User: How does an antibody grip a surface where acidic side chains, which favor water, sit beside nonpolar and aromatic ones? That is the problem posed by this site on a DUF5348 domain-containing protein from Clostridium.

Target sequence: MIIDVNAEIDFHNIDKGDILMMANGAVWLVVHDDIYFRGVDLTNNRVEDYEDNFPTPYGLCIHLEATEECKIIRHIASNDLILTIAE

Starting antibody Fv: VH: QVQLQESGPGLVKPSETLSLTCSISGVSIRKYYWSWIRQSPGKGLEWIGYIYRGRATLYNPSLKSRLTISVDTSKNQFSLKITSVTAADTAVYYCASADRSHDYGLAYWGQGTPVTVSS VL: EIVLTQSPATLSVSPGGRASLSCRASQSINIFLSWYQQKPGQAPRLVIYGASTRATDISPRFSGSRSGTDFNLTISRMQSGDFAVYFCQQAYSEMLTFGQGTKLEIK

HC and LC are the antibody's heavy and light chains, each numbered sequentially.

Advisor: It has to match both charge and shape across the target's loops, a strand and a helix. All structures and binding effects here are computed, not measured. Each round compares a mutation with the baseline, the best design so far.

User: LC Phe32, in CDR-L1, rests against the target's Ile35, Tyr36 and Pro55. Does F32R leave predicted binding better or worse than in the starting design?

Advisor: Far worse. The variant has no reliable pose. A flexible, charged arginine is probably a poor substitute for a flat ring on this largely nonpolar patch.

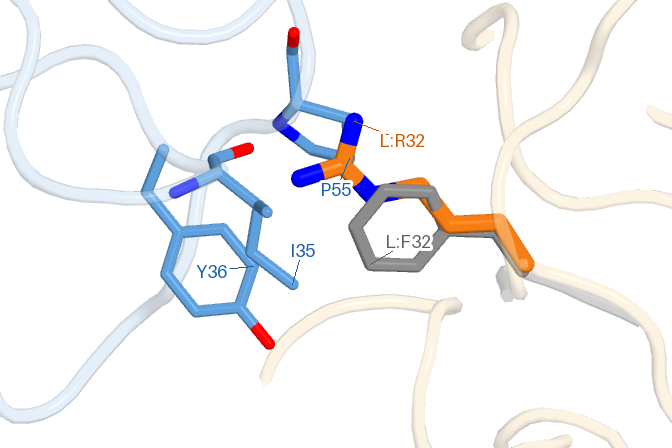
LC F32R, laid onto the earlier design's pose, near target Ile35, Tyr36 and Pro55, with the old side chain gray, the new one orange and target residues blue. Here and below, any dashes link polar atoms that lie close in one sampled model; only those that persist from model to model count as bonds in the text.

User: HC Tyr104, in CDR-H3, only grazes the target's Asn53. Is the Y104R variant a poorer binder than the baseline?

Advisor: No, it is predicted to bind better and becomes the baseline. Arg104 makes no lasting contact with the target, so contacts don't explain the gain. Long-range attraction to an acidic surface is one possibility.

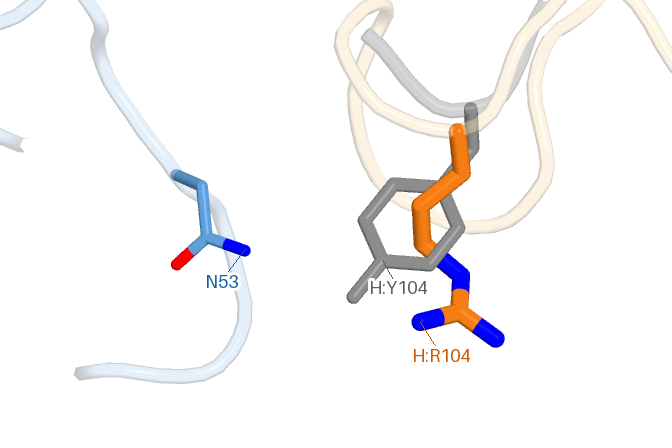
HC Y104R with target Asn53.

User: Back to LC Phe32, lying on target Ile35, Tyr36 and Pro55. Does F32W improve binding, or is it a liability?

Advisor: It's a severe predicted liability. No dependable pose emerges. Tryptophan keeps the aromatic character, which suggests that the patch also demands a particular size and shape.

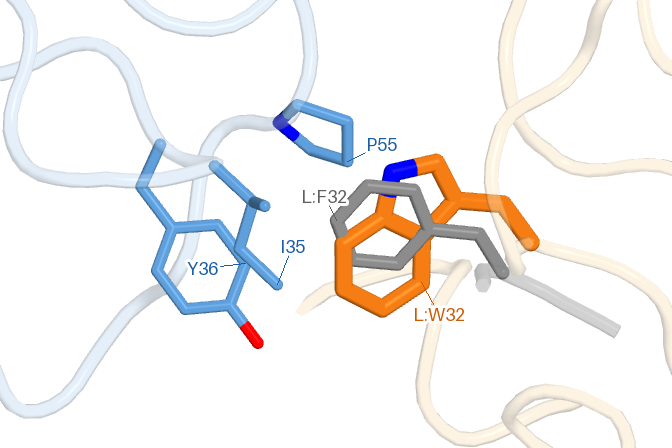
LC F32W with target Ile35, Tyr36 and Pro55.

User: HC Arg53, in CDR-H2, forms a salt bridge with target Asp52 and leans on Thr67. Give a verdict on R53N: tighter, looser or the same binding?

Advisor: Looser, by prediction. Asparagine merely brushes target Ala66 and Thr67. Short and neutral, it cannot form the salt bridge, and that loss is the likely cost.

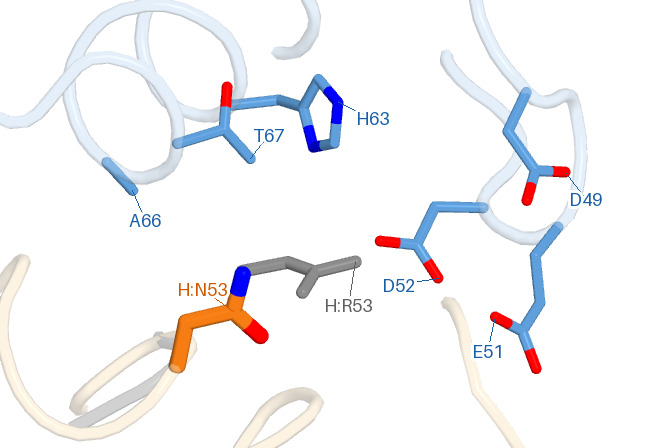
HC R53N with target Asp52, Ala66, Thr67 and their neighbors.

User: Next door, HC Tyr52 hydrogen-bonds to target Asp52 and His63 and packs against His63 and Ala66 in the helix. What's the binding verdict on Y52D?

Advisor: Strongly unfavorable, with much weaker binding predicted. The complex has no trustworthy arrangement. Aspartate gives up the ring and brings negative charge toward the target's Asp52, and both probably hurt.

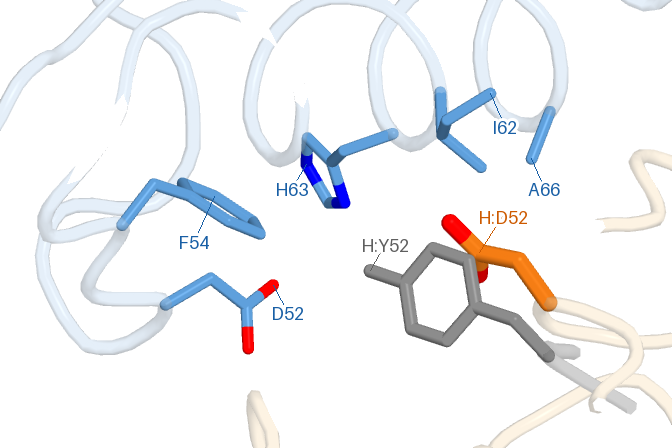
HC Y52D with target Asp52, Phe54, Ile62, His63 and Ala66.

User: LC Ile31, in CDR-L1, sits against target Ile35. Does the I31Y variant outperform the baseline?

Advisor: No, it is predicted to underperform badly. Its placement on the target is uncertain. The two isoleucines make a compact hydrophobic contact that may have no room for a long ring with a polar tip.

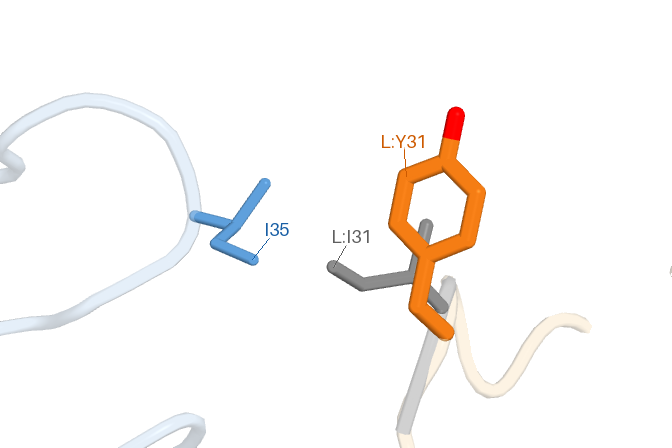
LC I31Y with target Ile35.

User: HC Arg100, in CDR-H3, lies against target Glu51. Tell me whether R100G leaves binding better or worse.

Advisor: Neither; predicted binding looks about equal, so the baseline stays. Glycine just skims target Asp52. Although arginine beside glutamate looks attractive, this side chain apparently contributes little overall.

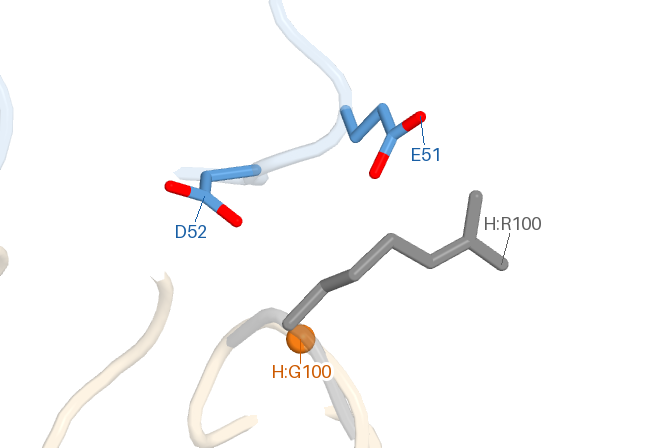
HC R100G with target Glu51 and Asp52.

User: HC Leu58, in CDR-H2, makes glancing contact with the target's Tyr58. Is L58W a poorer binder?

Advisor: Yes, a far poorer one in the predictions. No convincing pose is found. The bulky indole may crowd the target helix, since a light contact need not mean spare room.

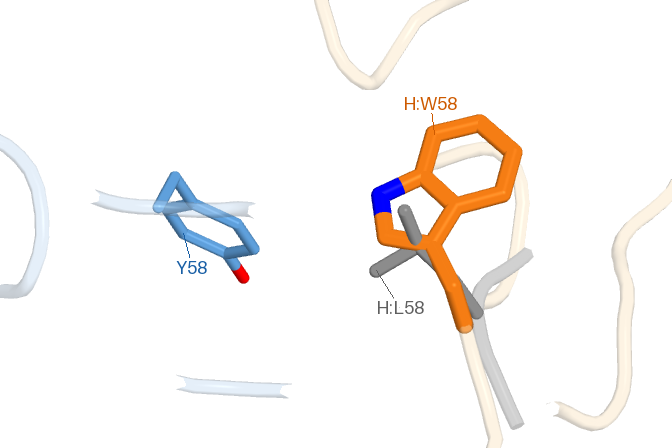
HC L58W with target Tyr58.

User: Consider LC Phe32 again, with its ring on target Ile35, Tyr36 and Pro55. Does F32D help binding, or is it a liability?

Advisor: It's a major predicted liability. The binder's position is unresolved. Aspartate offers little nonpolar surface and is costly to pull out of water. Together with arginine and tryptophan, it suggests that this patch favors an uncharged side chain shaped like phenylalanine.

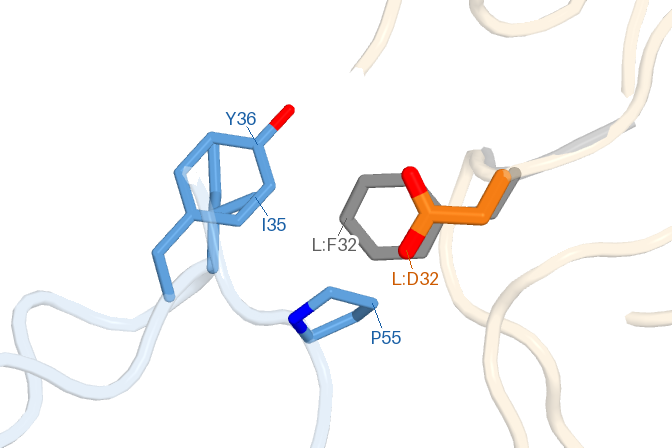
LC F32D with target Ile35, Tyr36 and Pro55.

User: HC Tyr52 has its hydrogen bonds to target Asp52 and His63, and its packing on His63 and Ala66. Is binding tighter, looser or the same with Y52R?

Advisor: Much looser, as modelled. There is no credible pose to inspect. Arginine could in principle pair with the target's Asp52, yet either charge fares badly here, so the tyrosine's shape and hydroxyl probably matter more.

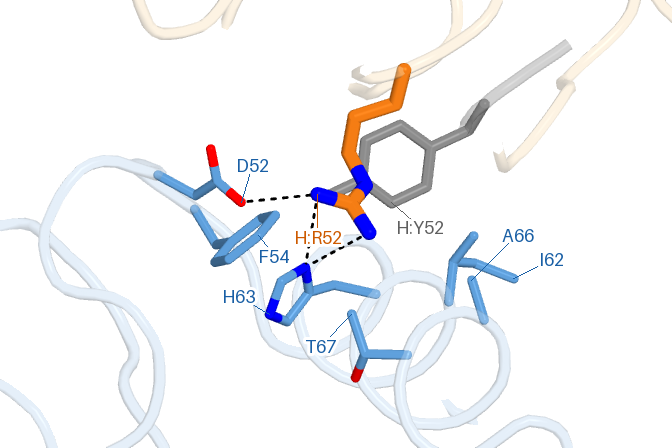
HC Y52R with target Asp52, His63, Ala66 and their neighbors.

User: What's the verdict on HC Y52L, replacing that same tyrosine against target Asp52, His63 and Ala66?

Advisor: Unfavorable: weaker predicted binding, though less drastically than with the charged replacements. Leucine still packs on target His63 but makes neither hydrogen bond. HC Ala56 gains contact with target Ala66, while HC Arg55 stops packing on Glu69. Nonpolar bulk seems to do only part of tyrosine's job.

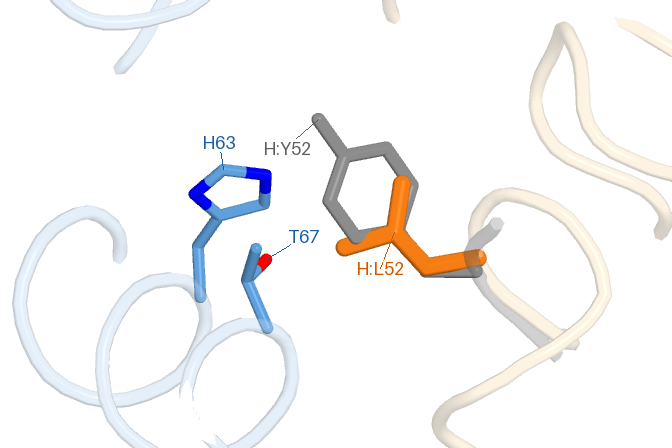
HC Y52L, with the old binder laid onto the new pose, near target His63 and Thr67.

User: HC Tyr32, in CDR-H1, hydrogen-bonds to target Glu51. Does the Y32D variant outperform the baseline?

Advisor: No, they are predicted to perform alike, and the baseline is kept. The new aspartate sits near a like charge, target Asp52. HC Arg100 gains a hydrogen bond to the backbone of target Glu51, while HC Ser101 loses its hold on Asp52 and Asn53, and HC Asp103 its packing on Asn53. Gains and losses may cancel.

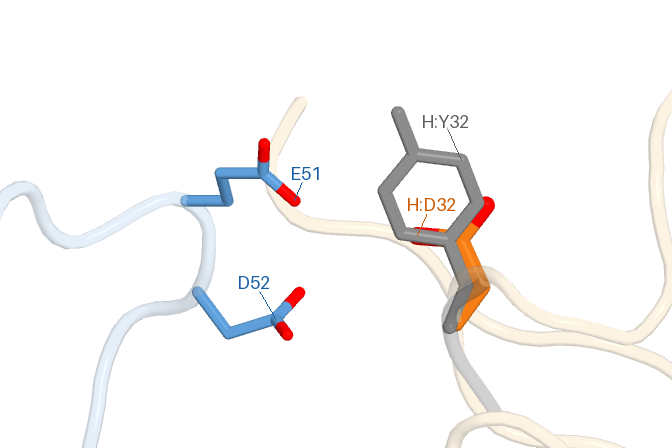
HC Y32D with target Glu51 and Asp52.

User: And does HC Y32G, replacing the same hydrogen-bonding partner of target Glu51, leave binding better or worse?

Advisor: Better, in the predictions, and this becomes the baseline. Glycine has no persistent target contact, so the cause is unclear. Perhaps removing the ring lets the neighboring loops settle, a benefit that aspartate's charge would offset.

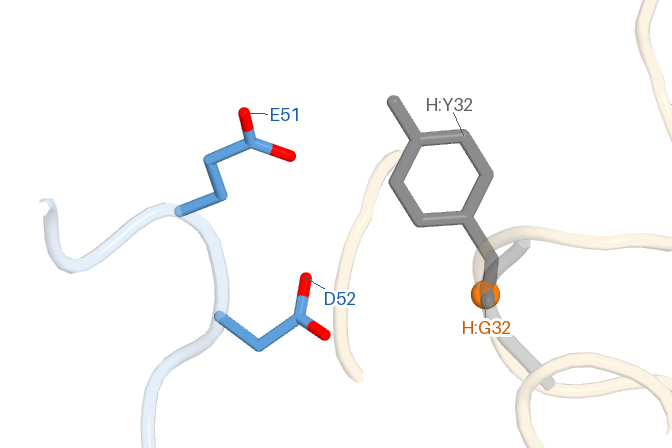
HC Y32G with target Glu51 and Asp52.

User: In this baseline, HC Arg100 only brushes target Glu51 and Asp52. Is R100H a poorer binder?

Advisor: No, it is predicted to be equivalent, so arginine stays. Histidine makes the same faint contacts. As with glycine, the position appears tolerant, probably because it is peripheral to the grip.

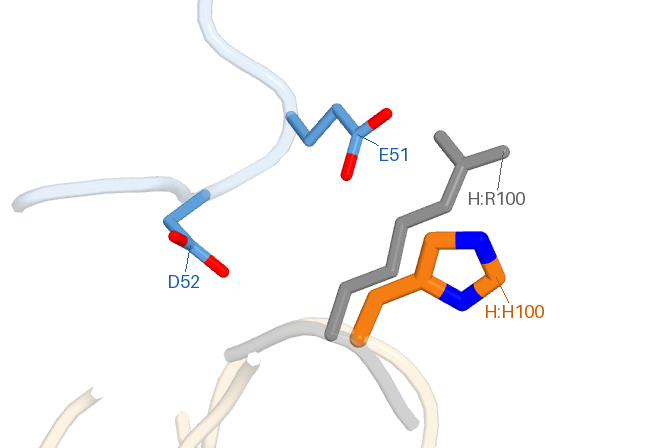
HC R100H with target Glu51 and Asp52.

User: HC Asp103, in CDR-H3, both hydrogen-bonds to and packs against target Tyr36 and Asn53. Does D103L improve binding, or is it a liability?

Advisor: It's a large predicted liability. Leucine hardly reaches target Tyr36. HC Ser101 also loses its packing on target Asp52 and its bond to the Asn53 backbone, although HC Arg100 gains a bond to the Tyr50 backbone. Leucine's side chain cannot accept hydrogen bonds, so a polar network probably unravels.

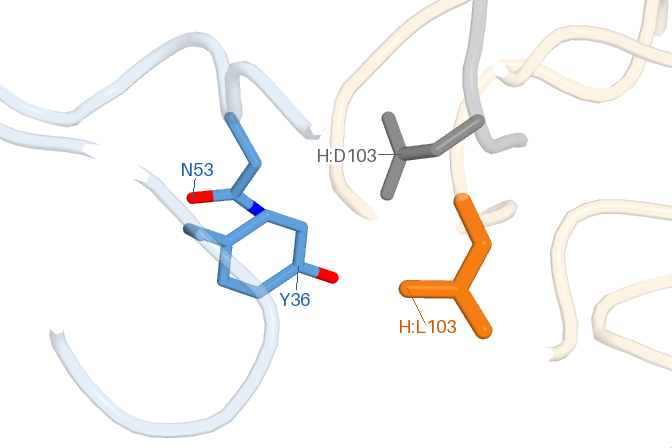
HC D103L with target Tyr36 and Asn53.

User: LC Met95, in CDR-L3, has no consistent contact with the target. Give a verdict on M95F: tighter, looser or the same?

Advisor: Tighter, by prediction, making it the new baseline. Phenylalanine packs against Tyr58 in the target helix. A rigid ring probably covers that aromatic surface better than flexible methionine does.

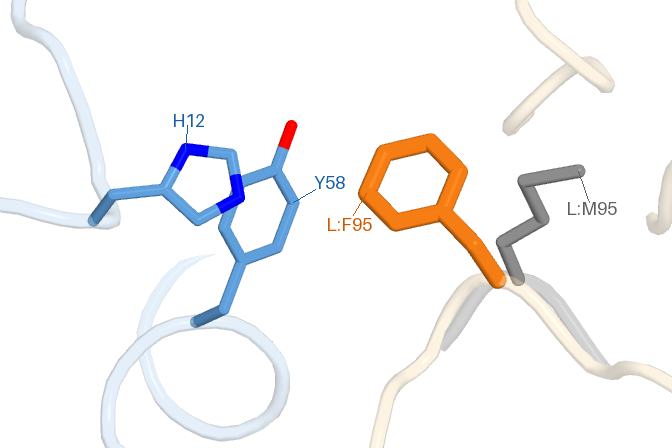
LC M95F with target His12 and Tyr58.

User: With LC Phe95 in place, HC Asp103 still bonds to and packs on target Tyr36 and Asn53. What's the verdict on D103L in this background?

Advisor: Strongly unfavorable: much weaker predicted binding. Leucine again only grazes target Tyr36. HC Ser101 loses its packing on target Asp52, and HC Arg55 its packing on Ala66. The added aromatic contact apparently cannot make up for the missing hydrogen bonds.

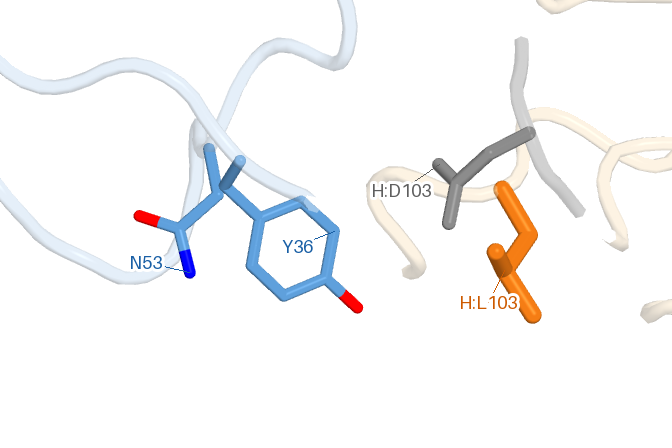
HC D103L in the LC Phe95 background, with target Tyr36 and Asn53.

User: Which design is best overall?

Advisor: The one carrying HC Y32G+Y104R and LC M95F. It is predicted to bind far better than the starting design, with moderate confidence in the modelled interface.

Its sequence is: VH: QVQLQESGPGLVKPSETLSLTCSISGVSIRKGYWSWIRQSPGKGLEWIGYIYRGRATLYNPSLKSRLTISVDTSKNQFSLKITSVTAADTAVYYCASADRSHDRGLAYWGQGTPVTVSS VL: EIVLTQSPATLSVSPGGRASLSCRASQSINIFLSWYQQKPGQAPRLVIYGASTRATDISPRFSGSRSGTDFNLTISRMQSGDFAVYFCQQAYSEFLTFGQGTKLEIK

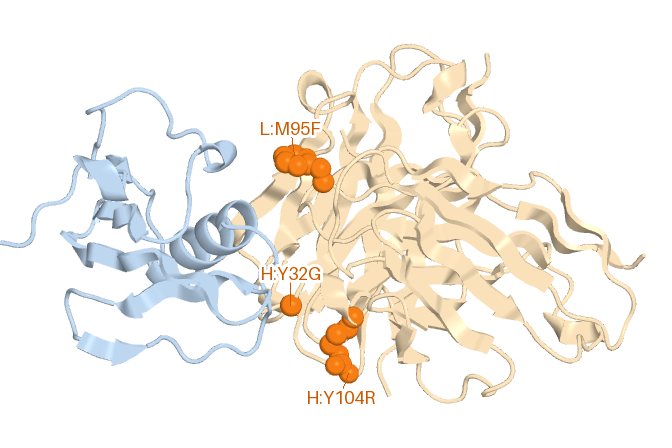
The whole final complex, with the target pale blue, the binder pale orange and side chains that differ from the start as orange spheres.

User: So what does this target want from a binder?

Advisor: The predictions favor precise polar partners alongside closely fitted nonpolar ones. HC Tyr52 supplies a ring and hydroxyl for target Asp52, His63 and Ala66. HC Arg53 supplies a long, positive side chain for Asp52, and HC Asp103 a short hydrogen-bond acceptor for Tyr36 and Asn53. On the nonpolar side, they favor LC Ile31 and Phe32 over the target's Ile35, Tyr36 and Pro55 patch, and a ring at LC 95 against Tyr58.

Other modelled contacts are untested by mutation. HC Lys31 and Arg55 form salt bridges with target Glu51 and Glu69, HC Ser101 bonds to the Asn53 backbone, LC Tyr92 covers Pro55 and Thr56, and LC Glu94 lies on Tyr58 and Gly59. At the margins, glycine at HC 32 and arginine at HC 104 are favored without steady contacts, while HC 100 tolerates both replacements tried.

The predictions argue against extra bulk at LC 31, LC 32 and HC 58, against either charge at LC 32 and HC 52, and against giving up the salt bridge at HC 53 or the hydrogen bonds at HC 52 and HC 103.